The target is a sensor histidine kinase from Cyanophyceae.

Target sequence: METALRRMANDPDIATTHLKTSRDIARSGLTEARRSVSALRPQLLEHGNLYTAIDRLANRLFADTNIQVTCNLVGEAYPLLPEVEDNLLRIGQEALMNAFKHAIASTIEIELAYESDRCSLRIRDNGQGFDTVNLSVSDRFGLLGMTERAERIGSRLTIQSQIGQGTEVKVEVGNIV

Starting minibinder: MSAMSPEEERLAALRRVRRQQRRVADAARSAGSPAGMAELERALRDLLRDSEIALVVFESSSR

Predicted structure:
């Protein structure tokens, strides 16, 4: 509470310039924090297993929306390599962001399934679906990013989408006992 | 708590913005931890809100 604040309170032009800069910095920073994949992954995994991390991510992304998000765990969770869990979480984040931006959905279903020899992540929405031929630049970038992450962990990304039938993103990784 | 003067309202709005700017700076220094990243997001949200409120206060009290 310095003399500078008191001067600014009485100089609308200077105060307004400063406040607009502050607003713009906050807006940019918040957008980056919410869209940054690397900034959230270590935190989410440090507070629980992969299932809990995906559930928290979904709740954070869809807070204040009217979209119903269901996150199901099938089987009994077991640890995967940290790199595998990190990439599965980032794939999940990208798939959920794509559903939020484009699906016009009322429900999103997330399934993390642990089998004795594999783990799979599936994200399905009941939205409008899309034509893989007419993707926007932003949508192509998201799909490429998810595909690269799946390949990095020795997996293949599967996307099933038909106009009017929603979208399903699936990735499967092996568990070597 | 009847009416505050226009100058008092502007000063209060600026103090809130400055507090949030300090929170953002502090959170950015510890952004390498999960707790630090969560606080950074909250501080940025609060800074955005308080900056927008302050702009309205200054607009409504300018001549």
């Amino acid at each position: 509470m310095e003399t500078a604040l008191r001067r600014m309170a009485n100089d609308p032009d200077i105060a307004t310039t400063h406040l607009k800069t502050s607003r713009d910095i906050a807006r940019s920073g918040l957008t980056e924090a919410r869209r940054s994949v690397s900034a959230l992954r270590p935190q989410l995994l440090e507070h629980g297993n992969l299932y809990t991390a995906i559930d928290r991510l979904a709740n954070r992304l869809f807070a204040d929306t009217n979209i119903q998000v269901t996150c199901n765990l099938v089987g009994e969770a077991y640890p995967l390599l940290p790199e595998v869990e990190d990439n599965l979480l980032r794939i999940g984040q990208e798939a959920l962001m794509n559903a939020f931006k484009h699906a016009i959905a009322s429900t999103i279903e997330i399934e993390l399934a642990y089998e004795s020899d594999r783990c799979s992540l599936r994200i399905r929405d009941n939205g409008q679906g899309f034509d893989t031929v007419n993707l926007s630049v932003s949508d192509r970038f998201g799909l490429l990013g998810m595909t690269e992450r799946a390949e990095r962990i020795g997996s293949r990304l599967t996307i099933q989408s038909q106009i009017g039938q929603g979208t399903e993103v699936k990735v499967e990784v092996g568990n070597i006992v | 708590m009847s009416a505050m003067s226009p100058e008092e309202e502007r000063l209060a709005a600026l103090r809130r913005v400055r507090r949030q700017q300090r929170r953002v700076a502090d959170a950015a220094r510890s952004a390498g931890s999960p707790a630090g990243m969560a606080e950074l997001e909250r501080a940025l949200r609060d800074l955005l809100r308080d900056s927008e409120i302050a702009l309205v206060v200054f607009e409504s009290s300018s001549r």

All structures and effects on binding here are computed predictions, not measurements.

## Mutant 1

The binder mutations are Leu11→Val + Leu47→Val + Glu52→Asp. Leu11 packs on target Leu5 and Arg6, Leu47 on target Ala26, and Glu52 on target Arg23 while pairing with target Arg27. Under these mutations, predicted affinity goes down. The binder shifts, Val11 loses target Leu5, and Asp52 pairs with target Arg23 instead. The shorter side chains may lack reach.

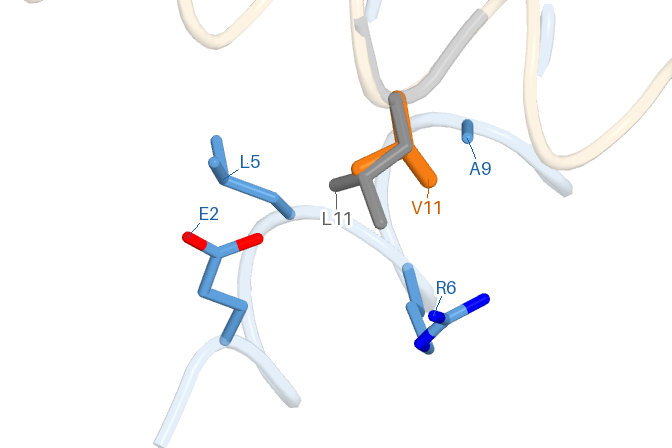
Leu11→Val beside target Glu2, Leu5, Arg6 and Ala9, with the old side chain gray, the new one orange and target residues blue. The close-ups each come from a single predicted structure, whose polar contacts are dashed; the text goes by what most predictions agree on, which may be fewer bonds.

## Mutant 2

Met4→Leu changes a loop residue with no lasting target contact. In this binder, it does not appreciably alter predicted binding. Leucine stays off the target too, and the starting design remains the baseline.

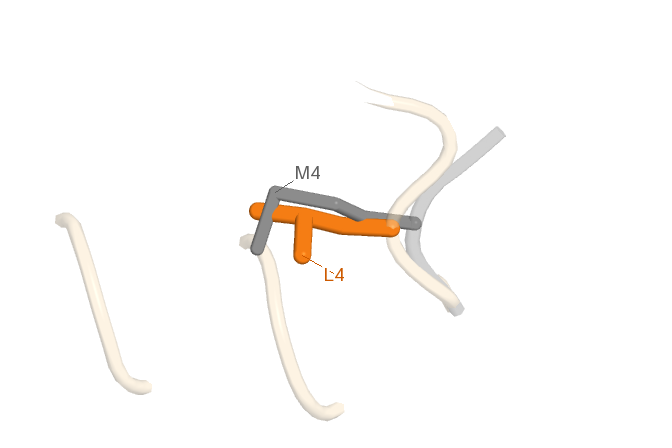
Met4→Leu, with no target residue near enough to draw.

## Mutant 3

Gln21→Gly + Glu52→Ser + Phe58→Leu replaces a hydrogen-bond partner of target His18 and Ser22, the salt bridge to target Arg27, and a ring resting on target Ala9, Pro12, Ala15 and Leu19. When it comes to this trio, predicted binding gets much worse. No reliable complex emerges, perhaps because polar and hydrophobic anchors shrink together.

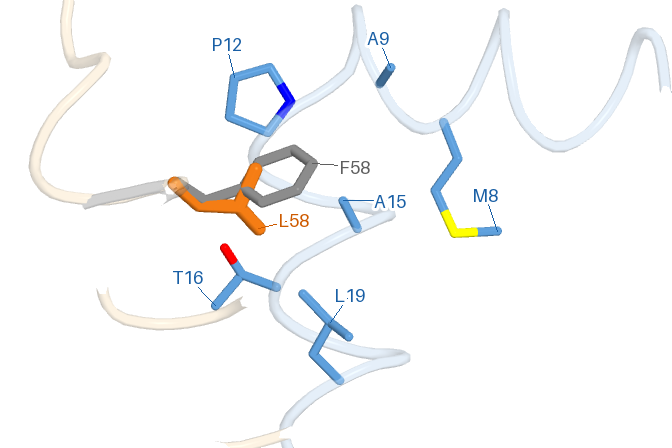
Phe58→Leu overlaid on the baseline pose, near target Ala9, Pro12, Ala15 and Leu19.

## Mutant 4

In Arg10→Met + Glu41→Asp + Leu55→Phe, the original arginine hydrogen-bonds to target Asn10 and the Ala9 backbone. Glu41 pairs with target Arg34, and Leu55 packs on target Thr16, Leu19, Lys20 and Arg23. With these mutations, predicted affinity falls sharply. The binder's placement is uncertain, and lost hydrogen bonds, a shorter acid or a bulkier ring could each contribute.

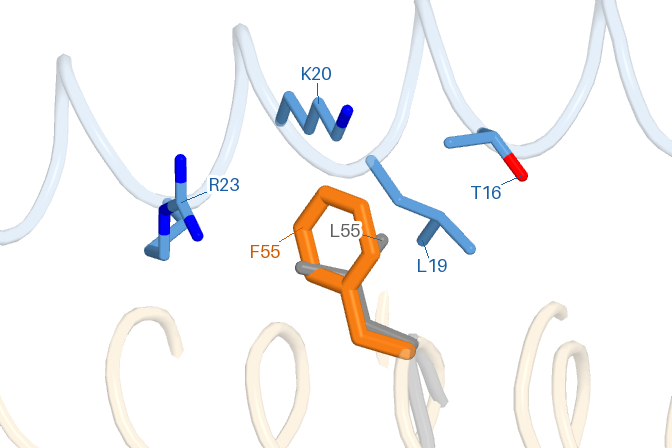
Leu55→Phe overlaid on the baseline pose, near target Thr16, Leu19, Lys20 and Arg23.

## Mutant 5

Val17→Phe + Ala38→Thr + Leu47→Phe puts rings where Val17 meets target Leu19 and Leu47 meets target Ala26; Ala38 has no stable contact. As far as predicted binding goes, the set is strongly detrimental. No dependable pose results, possibly because the rings crowd the target helix.

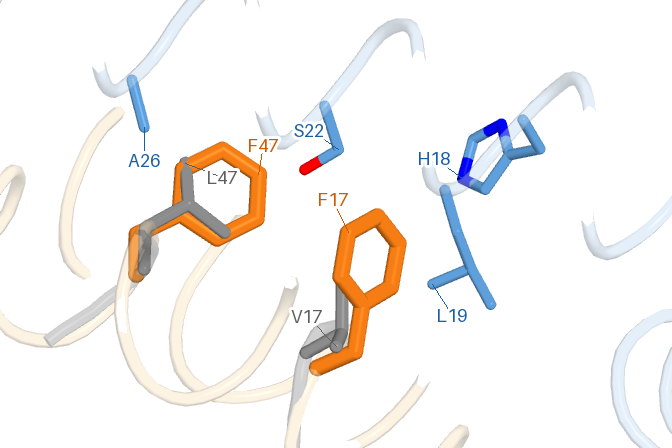
Val17→Phe + Leu47→Phe overlaid on the baseline pose, near target His18, Leu19, Ser22 and Ala26.

## Mutant 6

Arg10→Val + Leu11→Phe + Val17→Leu + Leu47→Phe alters contacts with target Ala9 and Asn10, Leu5 and Arg6, Leu19, and Ala26, respectively. Under these mutations, predicted affinity goes down steeply. The complex cannot be modelled with confidence. Phe47 recurs from mutant 5, making it a suspect, but it is never tested alone.

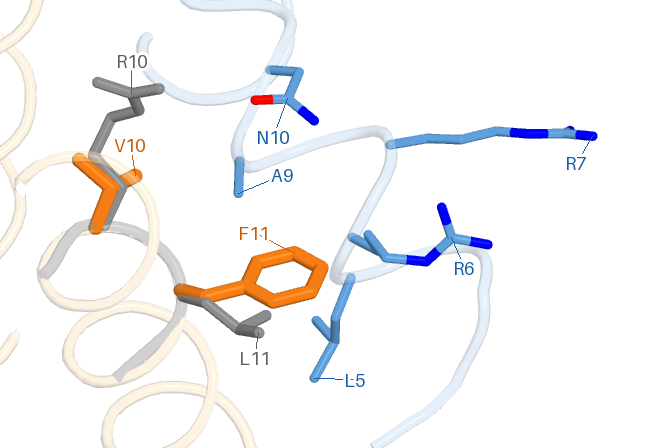
Leu11→Phe + Arg10→Val overlaid on the baseline pose, near target Leu5, Arg6, Ala9 and Asn10.

## Mutant 7

Leu14→Phe enlarges a residue nestled among target Leu5, Met8, Ala9 and Leu19. In this binder, the mutation reduces predicted binding. The ring trades target Ala9 for Ala15 and the binder moves, suggesting that this hydrophobic patch fits leucine's shape better.

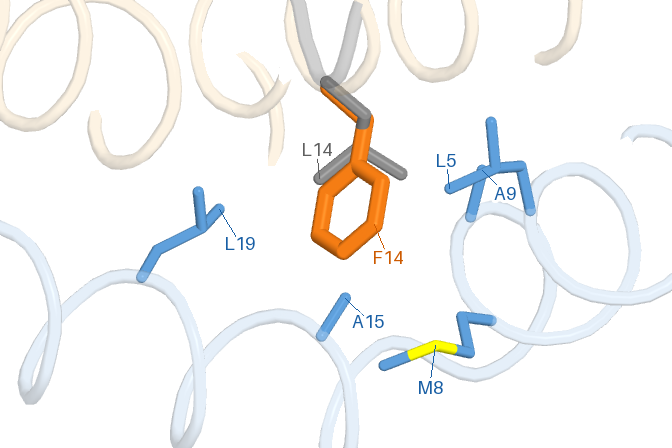
Leu14→Phe among target Leu5, Met8, Ala9, Ala15 and Leu19.

## Mutant 8

In Gln21→Glu + Ser51→Ala + Val56→Ala + Ser60→Arg, the original Gln21 hydrogen-bonds to target His18 and Ser22, while Ser51 bonds to target Ser22 and packs on target Arg23. Val56 and Ser60 lie off the interface. When it comes to this set, predicted binding gets better, and it becomes the baseline.

Glu21 keeps its hydrogen bonds and also touches target Leu81 and Ile176, while Ala51 keeps only the packing. A carboxylate may be a stronger acceptor here, and alanine may steady the helix, but the contributions cannot be separated.

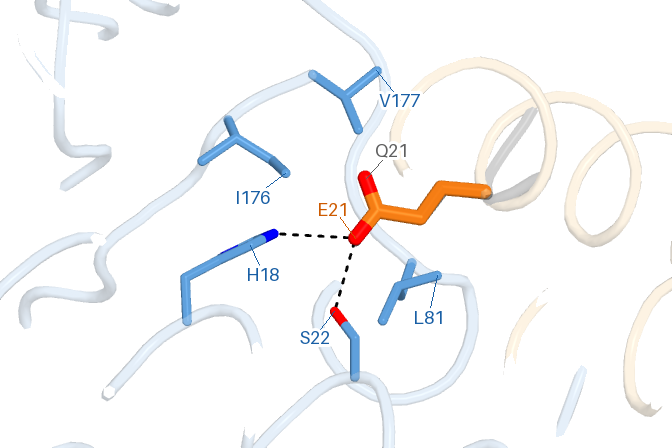
Gln21→Glu near target His18, Ser22, Leu81 and Ile176.

## Mutant 9

Leu44→Gly removes a side chain lying on target Gly29 and Leu30. With this mutation, predicted affinity falls a long way. Glycine only grazes target Ala26 and Leu30, and the pose moves. Lost hydrophobic cover is a likely cause, along with glycine's tendency to loosen helices.

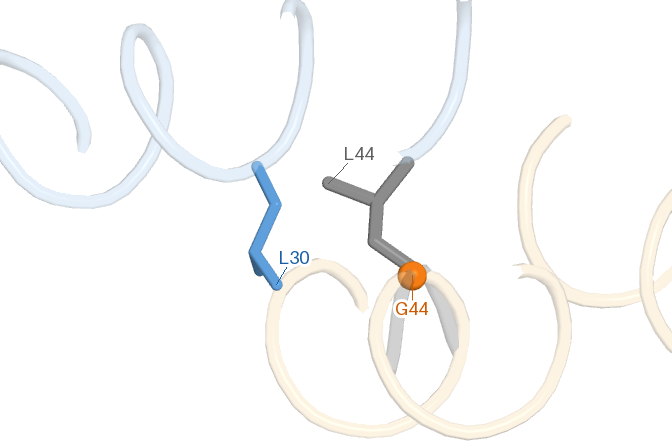
Leu44→Gly beside target Leu30.

## Mutant 10

Glu21→Leu puts a nonpolar group in place of the hydrogen-bond partner of target His18 and Ser22. As far as predicted binding goes, it is detrimental. Leucine merely brushes target Ser22, so the lost polar bonds probably matter.

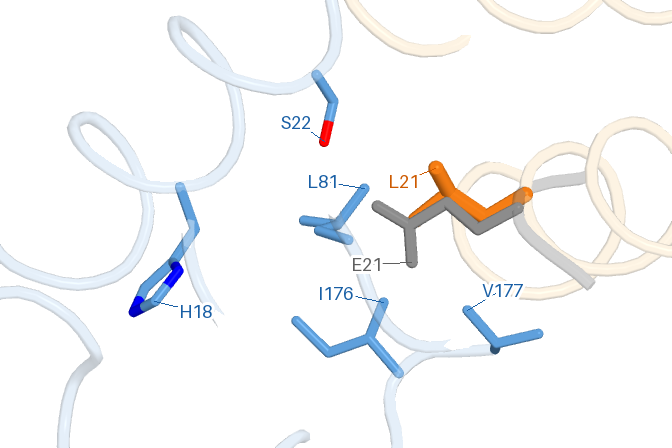
Glu21→Leu near target His18, Ser22, Leu81 and Ile176.

## Mutant 11

Leu55→Tyr changes the residue seated among target Thr16, Leu19, Lys20 and Arg23. Under this mutation, predicted affinity goes down. Tyrosine keeps only target Thr16 and Lys20, and binder Glu52 stops packing on target Arg23. The ring seems unable to settle where leucine does.

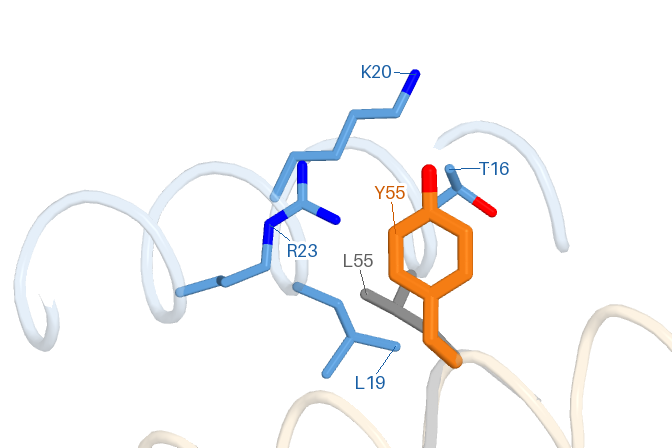
Leu55→Tyr beside target Thr16, Leu19, Lys20 and Arg23.

## Mutant 12

Arg10→Gln + Arg18→Val + Glu21→Asn + Leu47→Tyr affects contacts with the target's Ala9 backbone, Leu5, His18 and Ser22, and Ala26, respectively. In this binder, the combination greatly reduces predicted binding. No trustworthy pose is found. Shortened side chains and another ring at position 47 are both plausible causes.

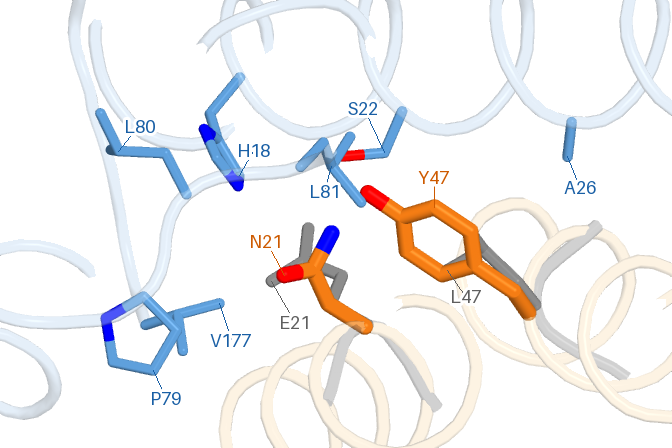
Glu21→Asn + Leu47→Tyr overlaid on the baseline pose, near target His18, Ser22, Ala26 and Leu81.

## Mutant 13

In Leu11→Arg + Arg29→Lys + Glu52→Asp + Phe58→Leu, the original Leu11 covers target Leu5, Arg6 and Ala9, and Arg29 skims target Gly48. Glu52 pairs with target Arg27, and Phe58 lies by target Pro12. When it comes to this set, predicted binding gets far worse. The docking is unresolved. Arg11 may repel target Arg6, and losing the Phe58 ring may also hurt.

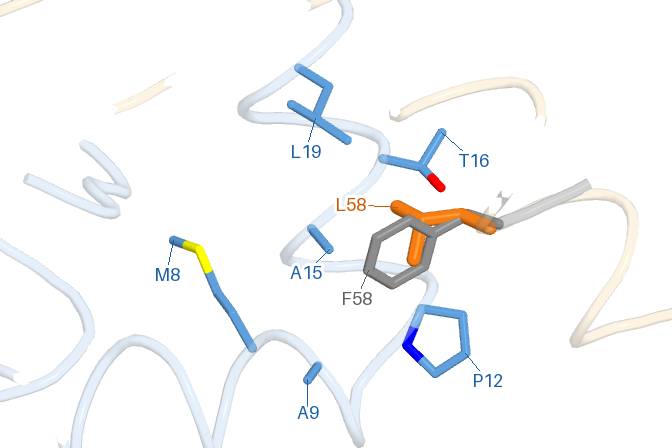
Phe58→Leu overlaid on the baseline pose, near target Ala9, Pro12, Ala15 and Leu19.

## Mutant 14

Glu7→Ser shortens a residue hydrogen-bonded to target Asn10. With this mutation, predicted affinity stays about where it was, and the baseline is unchanged. Serine makes only glancing contact with target Ala9 and Asn10, so the bond appears dispensable.

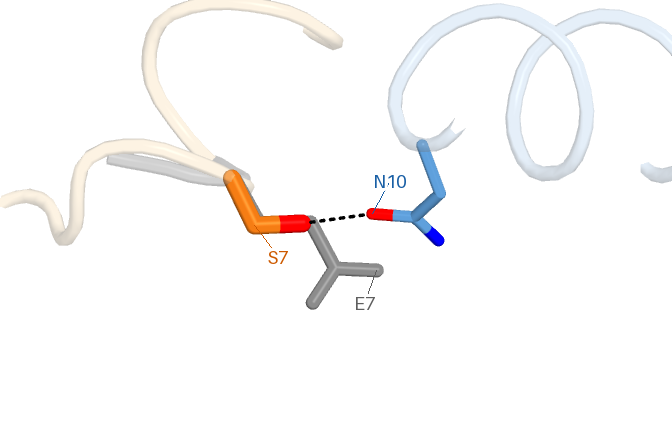
Glu7→Ser beside target Asn10.

## Mutant 15

In Met37→Val + Glu52→Trp + Leu55→Trp, the original methionine lightly touches target Val37, while Glu52 pairs with target Arg27 and Leu55 sits by target Leu19 and Arg23. As far as predicted binding goes, the trio is highly detrimental. No convincing complex forms. The tryptophans may be too bulky, and the salt bridge is no longer possible.

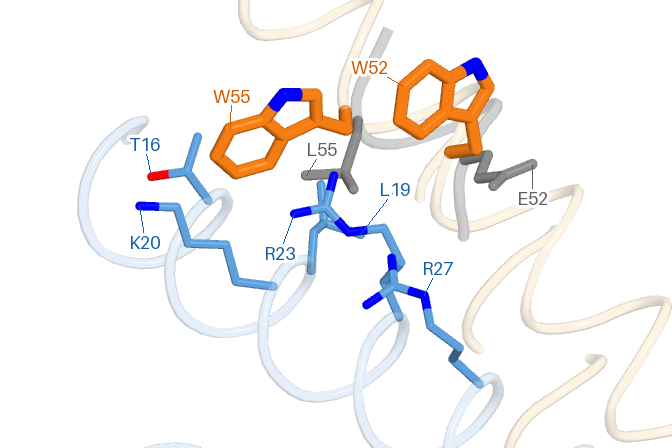
Leu55→Trp + Glu52→Trp near target Thr16, Leu19, Lys20, Arg23 and Arg27.

## Mutant 16

Leu44→Tyr puts a ring on the residue covering target Gly29 and Leu30. Under this mutation, predicted affinity goes up, and the mutant becomes the baseline. Tyrosine keeps that packing and reaches target Ala26, while binder Glu41 now packs on target Arg34. Lacking a side chain, target Gly29 probably leaves a hollow that a flat ring covers well.

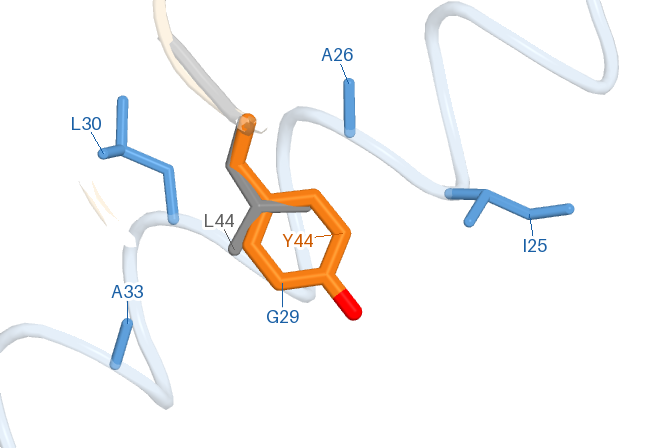
Leu44→Tyr near target Ile25, Ala26, Gly29, Leu30 and Ala33.

## Mutant 17

In Glu7→Phe + Met37→Leu + Ala38→Leu, the original Glu7 bonds to target Asn10, Met37 packs on target Ala33 and Leu40, and Ala38 has no regular partner. In this binder, the set boosts predicted binding and is carried forward as the baseline.

The pose shifts: Phe7 lies on target Arg6, Ala9 and Asn10, Leu37 on target Ser36, Val37 and Leu40, and Leu38 on target Val37. Binder Arg45 also escapes the nearby like charge of target Arg34. Broader hydrophobic cover at both ends of the interface may explain the gain, though no mutation is isolated.

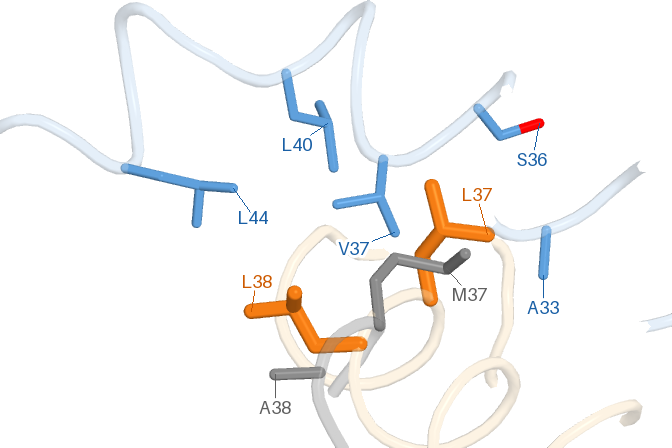
Met37→Leu + Ala38→Leu near target Ala33, Ser36, Val37 and Leu40.

## Mutant 18

Glu21→Asn + Leu37→Ile + Leu55→Glu changes the partner of target His18 and Ser22, the residue on target Val37 and Leu40, and the leucine by target Thr16 and Leu19. When it comes to this set, predicted binding gets worse. Ile37 keeps its contacts, but Asn21 loses the hydrogen bonds, apparently too short. Glu55 drops target Thr16 and gains a salt bridge to target Arg23, which seems not to compensate.

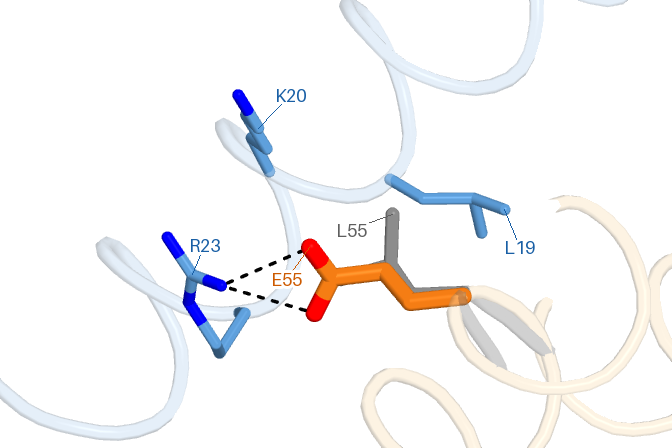
Leu55→Glu beside target Leu19, Lys20 and Arg23.

## Mutant 19

In Arg18→Lys + Arg22→Tyr + Leu55→Asn, the original Arg18 rests on target Leu5, Arg22 has no consistent contact, and Leu55 spans target Thr16, Leu19, Lys20 and Arg23. With these mutations, predicted affinity falls. Lys18 keeps its contact and Tyr22 just brushes target Met1, but Asn55 retains only target Leu19. That lost packing is the likeliest cause.

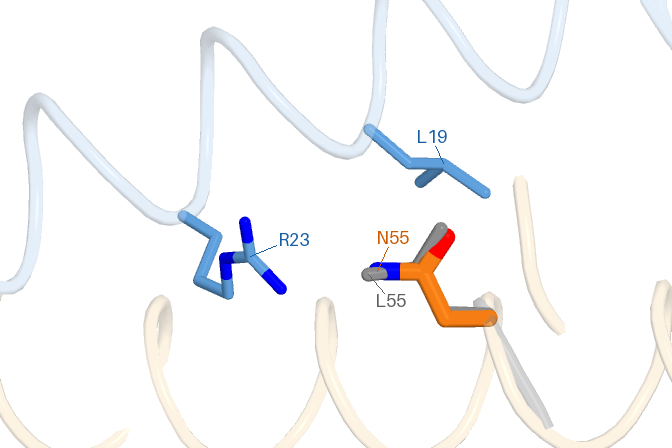
Leu55→Asn beside target Leu19 and Arg23.

## What the predictions favor

The best design is mutant 17, which also carries the mutations of mutants 8 and 16. It has a confidently modelled interface and is predicted to bind far better than the start.

Final sequence: MSAMSPFEERLAALRRVRRQERRVADAARSAGSPAGLLELERAYRDLLRDAEIALAVFERSSR

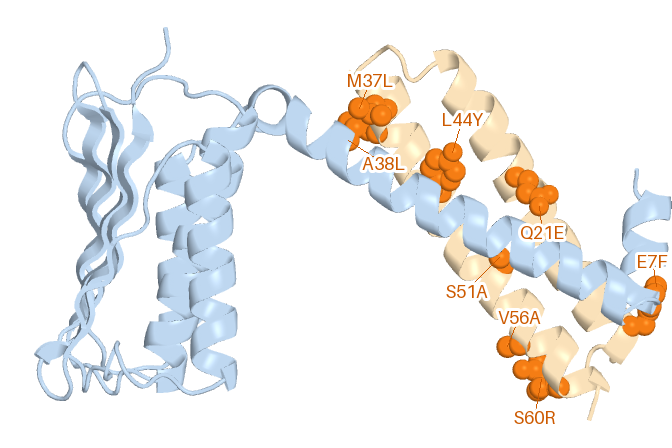
The final complex, with the target pale blue, the binder pale orange and side chains that differ from the start as orange spheres.

The predictions favor hydrophobic side chains from both binder helices, sized to the target's helical surface. Around target Ala9 and Leu19, binder Leu14 and Leu55 do better than the aromatics tried, with Leu11, Val17 and Phe58 completing the patch. Over target Gly29 there is room for a ring, and tyrosine is the best residue tried at binder position 44. Binder Phe7, Leu37 and Leu38 extend the packing, though they are supported only as a group.

Binder position 21 favors a polar side chain long enough to reach target His18 and Ser22, such as glutamate. Binder Glu41 and Glu52 supply salt bridges to target Arg34 and Arg27, and Arg10 bonds to the target's Ala9 backbone.

Mutations to avoid are glycine at binder position 44, leucine at 21, phenylalanine at 14 and tyrosine at 55. On weaker evidence from combined mutations, the predictions also disfavor rings at 47, polar residues at 55, and replacing Arg10, Glu52 or Phe58.